The target was a bacterial protein of the YjbQ family. Its binding site combined exposed strands, a helix face and neighbouring loops.

Target sequence: MEVVRLKSSKKIELIEITAKVFEFTRNYPEAKAVLIYVPHTTAGVLINENADPDVKRDLEAYLEQAVPKLPFRHLEGNSPAHVLSSLIGVSLSIPLEKGKPVLGTWQGIYFAEFDGPRERKVYLTVL

Starting nanobody (VHH) sequence: EVQLVESGGGVVQPGGSLRLSCAASGFTDVLYYMYWYRQAAGIERELIASINFGDLIQYVDSVKGRFTISRDNSENTMYLQMNSLRAEDTGLYYCTAKIFSSDSSIITSNEFYWGQGTLVTVSS

The two are predicted to dock like this:
Amino acid sequence: MEVVRLKSSKKIELIEITAKVFEFTRNYPEAKAVLIYVPHTTAGVLINENADPDVKRDLEAYLEQAVPKLPFRHLEGNSPAHVLSSLIGVSLSIPLEKGKPVLGTWQGIYFAEFDGPRERKVYLTVL
Amino acid sequence: EVQLVESGGGVVQPGGSLRLSCAASGFTDVLYYMYWYRQAAGIERELIASINFGDLIQYVDSVKGRFTISRDNSENTMYLQMNSLRAEDTGLYYCTAKIFSSDSSIITSNEFYWGQGTLVTVSS
């Protein structure tokens, strides 16, 4: 199992980890899939277009406003981050061929910060 | 500071060939992704090719089989070999890069950098 460490600089931030996933999986040419797991309740992981920076910018802008203002009771005050973590999800499974993730055209793997800035972890393992 | 410098553009007849270069400098990370975009007059820029870590190469359908992307990591240079050029390939060609700014094994940001562009004109 590999631990990828990240440091976010904004409240809402998508940080591409595709390169780190490929670096890890190339060591396992016989593995069938990679599991990517975010062990946090205020962050997540997703796949989206990585080639046009405006896609990332638009996603971040939407996520900043996606959670309605409700009378949240959580004393820490970060209930929107918990909501986003639940909606986006904290894991991905991606098929591998000869140690390479089978990604479609322009697909990238993003760690999603919802309560930054923070130090975060992502677990990578092969199946 | 990160710098990307394109070269190799010019005027060529239909069916001709050009080889574009993109030299990258001013970064401290060992891993990056590189892309080619093009922009014709009055049109939004179009991503046409990429070379990612592990030499994963992707093209849009309109250039597949005619264009070949490659890179020389020892010179931090990406290339685009363009063959069988057509009039619709005319435009300003940009290279771009993503460089992971990290300290040891910590990922801190993903920055997207642009070159100035090199002009390709395909005309008879």

All structures and effects described here were computed with a structural model and remain unverified predictions. Numbering is sequential along each chain, not by an antibody scheme, and residues belong to the binder unless marked as the target's.

Initially, CDR3 paired its backbone with target Arg5 and Lys7, and its Lys98 formed a salt bridge with target Glu16. Tyr35 and Tyr37 hydrogen-bonded to the backbone of target Asn50 and Ala51, respectively, while CDR2 met target Phe22 and Trp106.

The first variant, p.Leu56Ile/p.Ile107Leu/p.Phe112Trp, increased predicted affinity and was carried forward. In CDR2, Ile56 reached target Phe22, whereas leucine had made no steady contact. In CDR3, Leu107 kept the backbone pairing but exchanged target Val4 for Ile15 and Ile17, and Trp112 covered target Ala51 and Pro53 as phenylalanine had. Better hydrophobic fit may have outweighed the loss of Asn110's contacts, although no substitution could be credited alone.

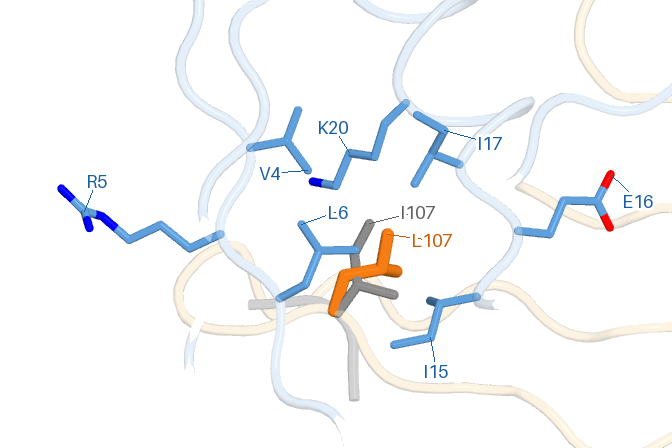
Substitution p.Ile107Leu (old side chain gray, new orange) among target Val4, Leu6, Ile15, Ile17 and Lys20 (blue). Each close-up shows one of several predicted models, with close polar atoms joined by dashes; the text follows the consensus of the predictions, so the two can differ.

Against the best design so far, p.Phe53Met/p.Ser109Arg was predicted to be harmful and was dropped. Phe53 in CDR2 had rested on target helix residues Ala19, Phe22 and Glu23, and Ser109 in CDR3 had hydrogen-bonded to target Glu13. The variant could not be placed reliably, so loss of the ring or that bond remained only possible causes.

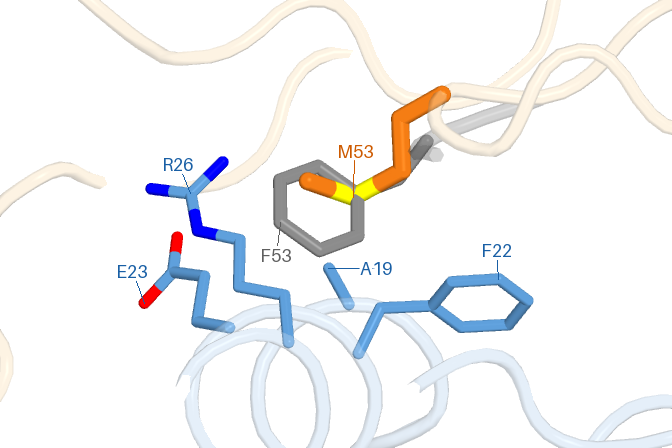
Substitution p.Phe53Met beside target Ala19, Phe22 and Glu23.

Predicted affinity rose greatly with p.Phe100Tyr/p.Ser102Phe/p.Ile106Thr, and all three CDR3 substitutions were retained. Phe100 had touched only target Ala19; Tyr100 also met target Glu16 and Ile17 and hydrogen-bonded to the backbone of target Thr18 and Ala19. Its hydroxyl plausibly satisfied backbone groups exposed at the start of the helix. Phe102 added packing against target Lys20, Thr106 added target Arg5, and Asn110 regained target Glu16, though Leu107 lost target Ile17.

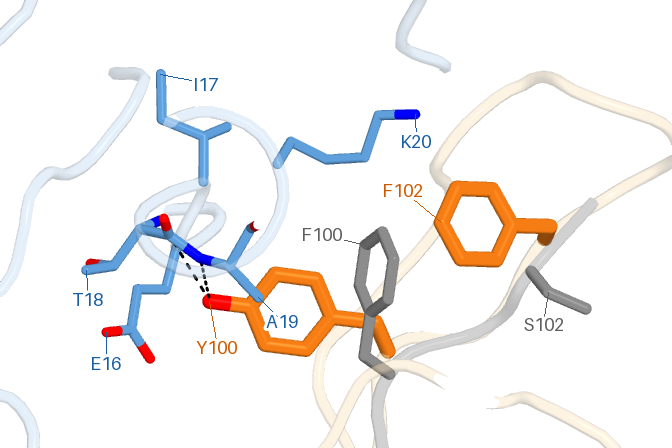
Substitutions p.Phe100Tyr/p.Ser102Phe with target Glu16 through Lys20.

Variant p.Leu31Ile/p.Ser50Trp/p.Ile56Phe was predicted to be very harmful and was discarded. Leu31 in CDR1 had contacted target Ala19 and Lys20, Ser50 in CDR2 target Trp106, and Ile56 target Phe22 and Lys100. Two larger rings may have crowded the CDR2 interface, but no dependable complex emerged to show this.

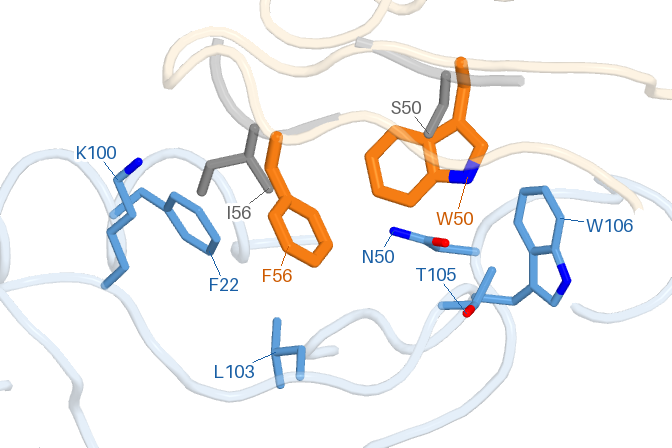
Substitutions p.Ser50Trp/p.Ile56Phe near target Phe22, Lys100 and Trp106.

With p.Gln58Asn/p.Thr108Leu, predicted affinity decreased sharply, and the pair was not kept. Gln58 in CDR2 had hydrogen-bonded to the backbone of target Gly104 and Trp106, while Thr108 in CDR3 had only grazed target Lys7, Glu13 and Ile15. The new binding mode was uncertain, leaving the responsible substitution unidentified.

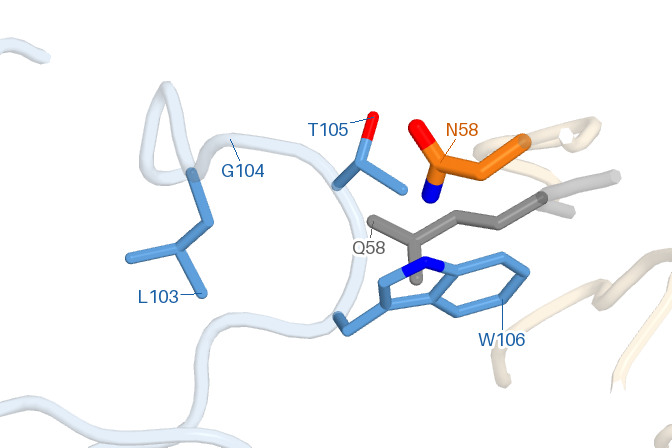
Substitution p.Gln58Asn beside target Gly104, Thr105 and Trp106.

Variant p.Tyr33His/p.Gly54Ala/p.Asp103Tyr lowered predicted affinity and was set aside. His33 in CDR1 still touched target Thr18, and Ala54 in CDR2 firmed up a marginal contact with target Phe22. In CDR3, Tyr103 lost aspartate's faint contact with target Lys7. Removing a negative charge near that lysine may have mattered, although these small contact changes explained little.

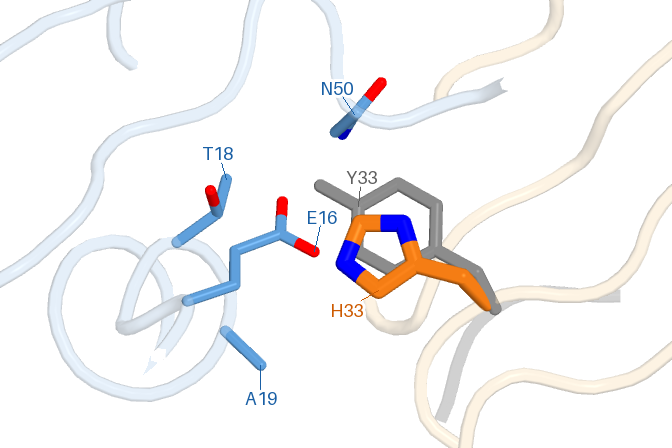
Substitution p.Tyr33His with target Glu16, Thr18 and Asn50.

Variant p.Gly54Ala/p.Asp103Glu was predicted to be helpful and became the best design so far. Glutamate, one methylene longer than aspartate, formed a salt bridge with target Lys7. Ala54 made no steady contact here, so the bridge was the likelier, though unisolated, explanation. Elsewhere, Tyr33 gained a hydrogen bond to target Asn50, and Gln58 lost its bond to target Gly104.

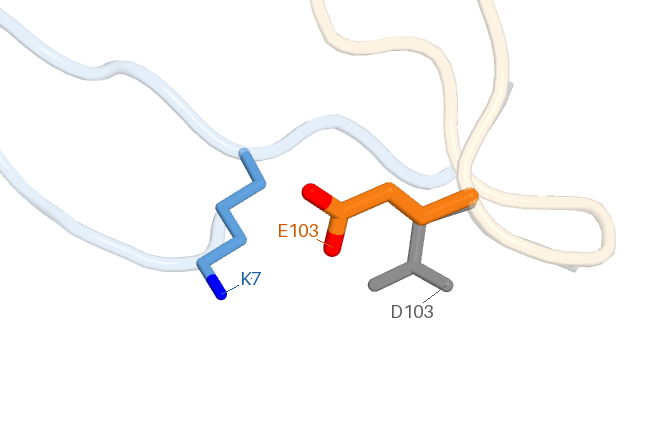
Substitution p.Asp103Glu beside target Lys7.

For p.Leu31Asn/p.Phe53Met/p.Leu107Trp, predicted affinity fell steeply, and nothing was retained. Leu31 and Phe53 had shared target Ala19, and Leu107 had lain against target Leu6 and Ile15. No reliable arrangement was found; weaker hydrophobic cover of the helix and excess bulk at the paired strand were both plausible causes.

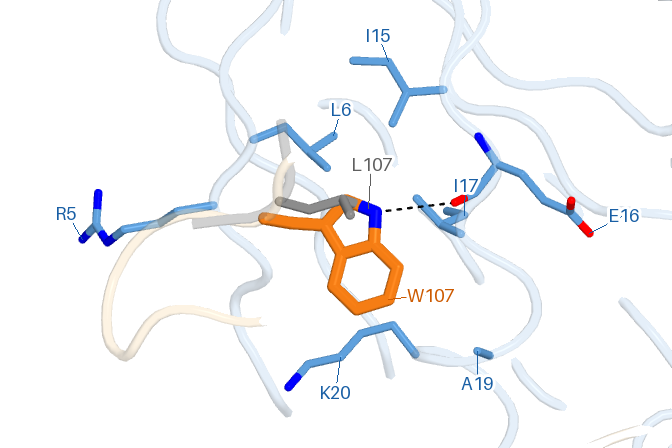
Substitution p.Leu107Trp among target Arg5, Leu6, Ile15 and Lys20.

Variant p.Ser50Phe/p.Phe53Ile/p.Trp112His was predicted to be strongly harmful and was rejected. It altered the partners of target Trp106, Phe22 and Pro53, respectively, and its position on the target was unresolved. This second loss involving an aromatic residue at position 50 suggested limited room beside target Trp106, though other substitutions accompanied both.

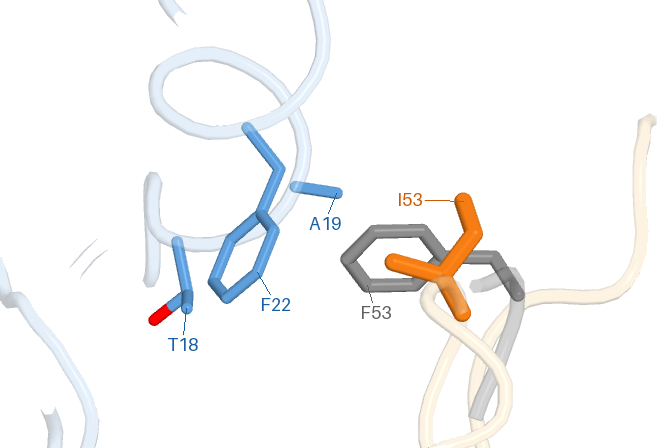
Substitution p.Phe53Ile, laid onto the earlier design's pose, with target Thr18, Ala19 and Phe22.

The pair p.Tyr33Lys/p.Asn110Trp greatly decreased predicted affinity and was dropped. Tyr33 had hydrogen-bonded to target Asn50, and Asn110 to the backbone of target Glu16. A flexible cation and a bulky indole may have been poor replacements for these polar partners, but the modelled complex was too uncertain to tell.

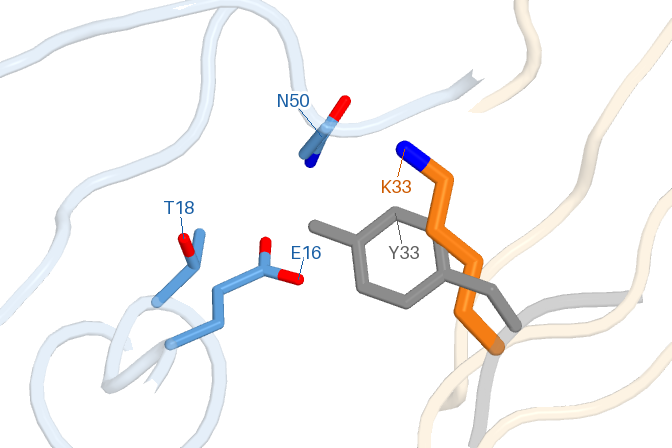
Substitution p.Tyr33Lys near target Glu16, Thr18 and Asn50.

Variant p.Glu103Gln/p.Trp112Tyr was predicted to be harmful and was not adopted. Neutral Gln103 merely brushed target Lys7 where glutamate had formed a salt bridge, and the smaller Tyr112 kept target Pro53 but lost target Ala51. Either the charge or the broader ring could have accounted for the difference.

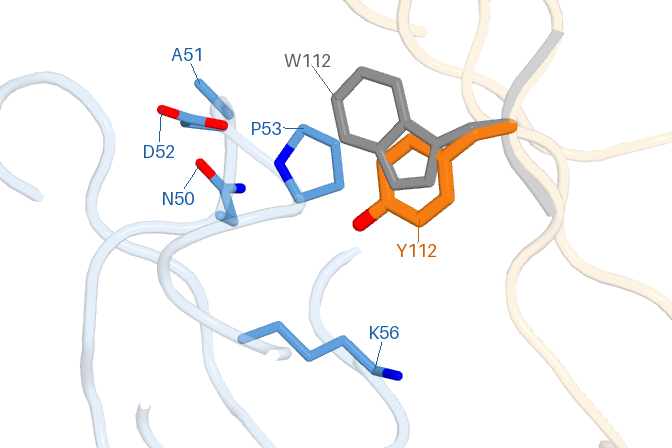
Substitution p.Trp112Tyr beside target Ala51, Asp52 and Pro53.

Introducing p.Tyr35His/p.Ser50Gly/p.Tyr100Gly caused a large decrease in predicted affinity, so the best design so far stood. His35 lacked tyrosine's hydrogen bond to the backbone of target Asn50, Gly50 scarcely reached target Trp106, and Gly100 lost every steady contact with target Glu16 through Ala19. New packing by Tyr32, Tyr33 and Ala54 apparently could not compensate for the three smaller residues.

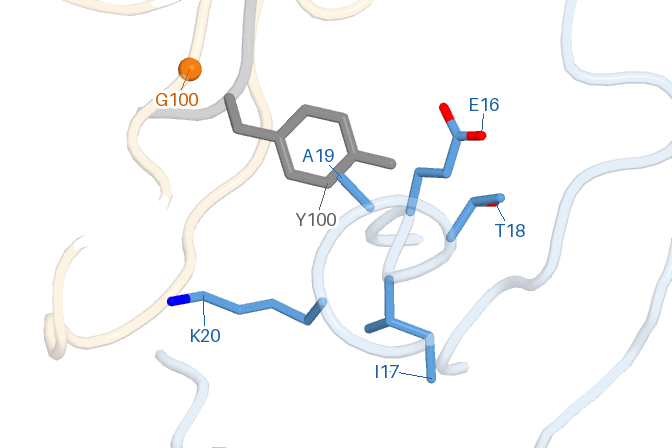
Substitution p.Tyr100Gly with target Glu16 through Lys20.

Variant p.Gln58Phe/p.Tyr100Trp was predicted to be very harmful and was discarded. Both rings still lay against the target, but Phe58 lost the hydrogen bond to the backbone of target Trp106, and Trp100 lost those to target Thr18 and Ala19, along with packing on target Ile17. Aromatic bulk seemed unable to replace a well-placed hydroxyl.

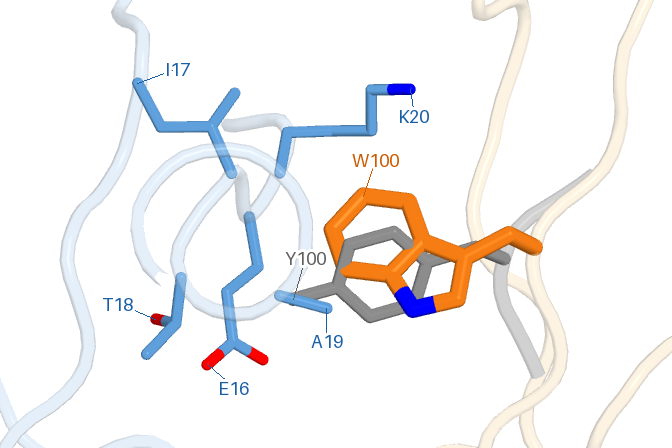
Substitution p.Tyr100Trp beside target Glu16, Ile17, Thr18 and Ala19.

With p.Gln58Asn/p.Tyr100Phe/p.Leu107Ile, predicted affinity dropped sharply, and the variant was rejected. Asn58 kept its packing without the bond to target Trp106, and Ile107 preserved the strand pairing while losing target Ile15 and gaining target Val4, Ile17 and Lys20. Phe100, lacking only the hydroxyl, lost both hydrogen bonds to the helix. Every replacement of Tyr100 had now accompanied a large loss, implicating that hydroxyl without isolating it.

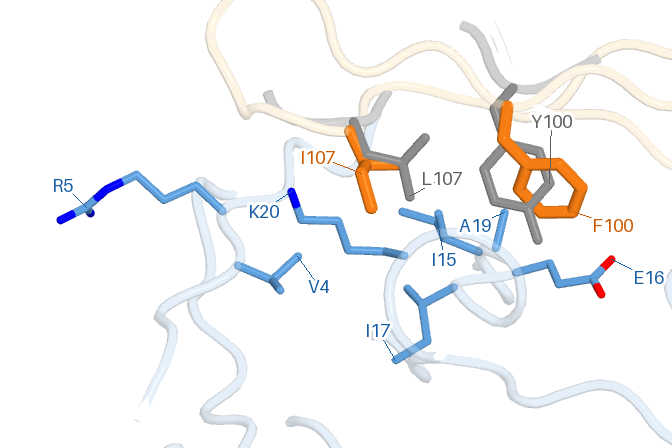
Substitutions p.Tyr100Phe/p.Leu107Ile with target Val4, Ile15, Glu16, Ile17 and Ala19.

Variant p.Asp29Ser/p.Gln58Asn increased predicted affinity and was carried forward. Position 29 in CDR1 made no steady contact before or after, and Asn58 stayed against target Thr105 and Trp106 while losing the backbone hydrogen bond. The contacts did not explain the gain. Asn58 was evidently tolerated here, suggesting that its companion substitutions had driven the earlier losses.

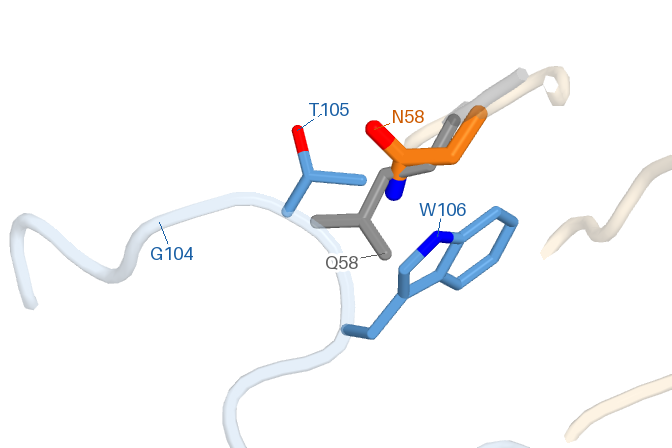
Substitution p.Gln58Asn near target Gly104, Thr105 and Trp106.

The combination p.Tyr35Ala/p.Thr106Trp/p.Leu107Gln was predicted to be highly harmful and was not kept. It removed the tyrosine bonded to target Asn50, added bulk beside target Arg5 through Lys7, and put a polar amide where leucine had met target Leu6 and Ile15. Without a trustworthy complex, these possible causes could not be separated.

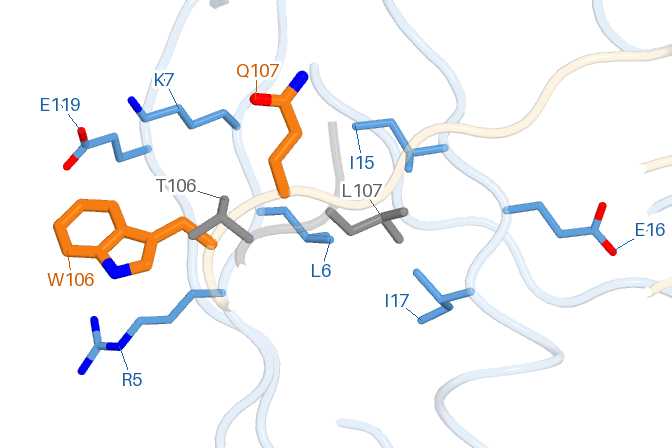
Substitutions p.Thr106Trp/p.Leu107Gln with target Arg5, Leu6, Lys7 and Ile15.

Variant p.Tyr33His/p.Tyr59Arg/p.Trp112Pro greatly lowered predicted affinity and was dropped. Tyr33 had hydrogen-bonded to target Glu16 and Asn50, Tyr59 in CDR2 had skimmed target Trp106, and Trp112 had covered target Ala51 and Pro53. Proline removed that ring and may have distorted CDR3, although the variant could not be positioned with confidence.

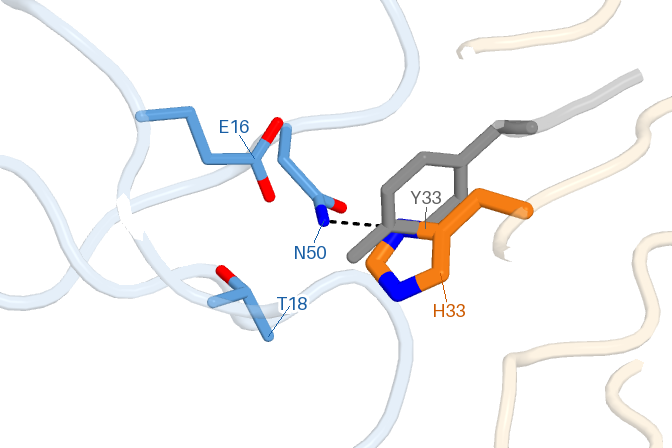
Substitution p.Tyr33His beside target Glu16, Thr18 and Asn50.

The best design overall carried p.Asp29Ser/p.Gly54Ala/p.Leu56Ile/p.Gln58Asn/p.Phe100Tyr/p.Ser102Phe/p.Asp103Glu/p.Ile106Thr/p.Ile107Leu/p.Phe112Trp. Its predicted affinity far exceeded that of the starting nanobody, and its interface was modelled with confidence.

Final sequence: EVQLVESGGGVVQPGGSLRLSCAASGFTSVLYYMYWYRQAAGIERELIASINFADIINYVDSVKGRFTISRDNSENTMYLQMNSLRAEDTGLYYCTAKIYSFESSTLTSNEWYWGQGTLVTVSS

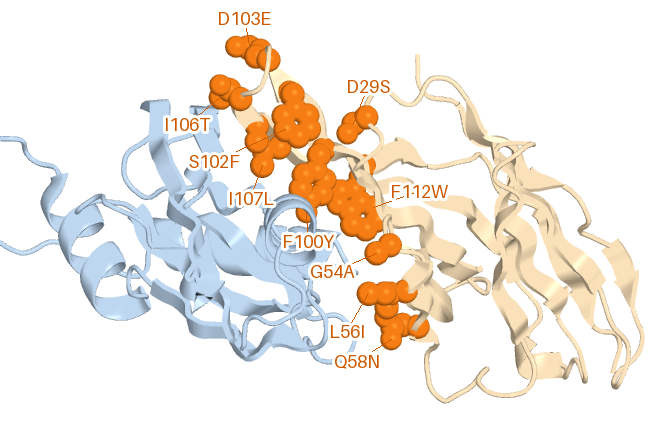
The final complex, with the target pale blue, the binder pale orange and side chains differing from the start as orange spheres.

Taken together, the predictions favored a CDR3 with tyrosine at 100 to bond to the target helix backbone, phenylalanine at 102 against target Lys20, and glutamate at 103 to reach target Lys7. They also favored an aliphatic residue at 107 on the paired strand and a broad ring at 112 over target Ala51 and Pro53. Tyr33, Tyr35, Tyr37, Lys98 and Asn110 supplied polar contacts around target Glu16, Asn50 and Ala51, while hydrophobic Phe53 and Ile56 covered target Phe22. Although substitutions were always combined, the predictions argued against replacing Tyr100, Phe53 or the tyrosines at 33 and 35, neutralizing Glu103, shrinking Trp112, making position 107 polar, or placing large aromatic side chains at 50, 107 or 110.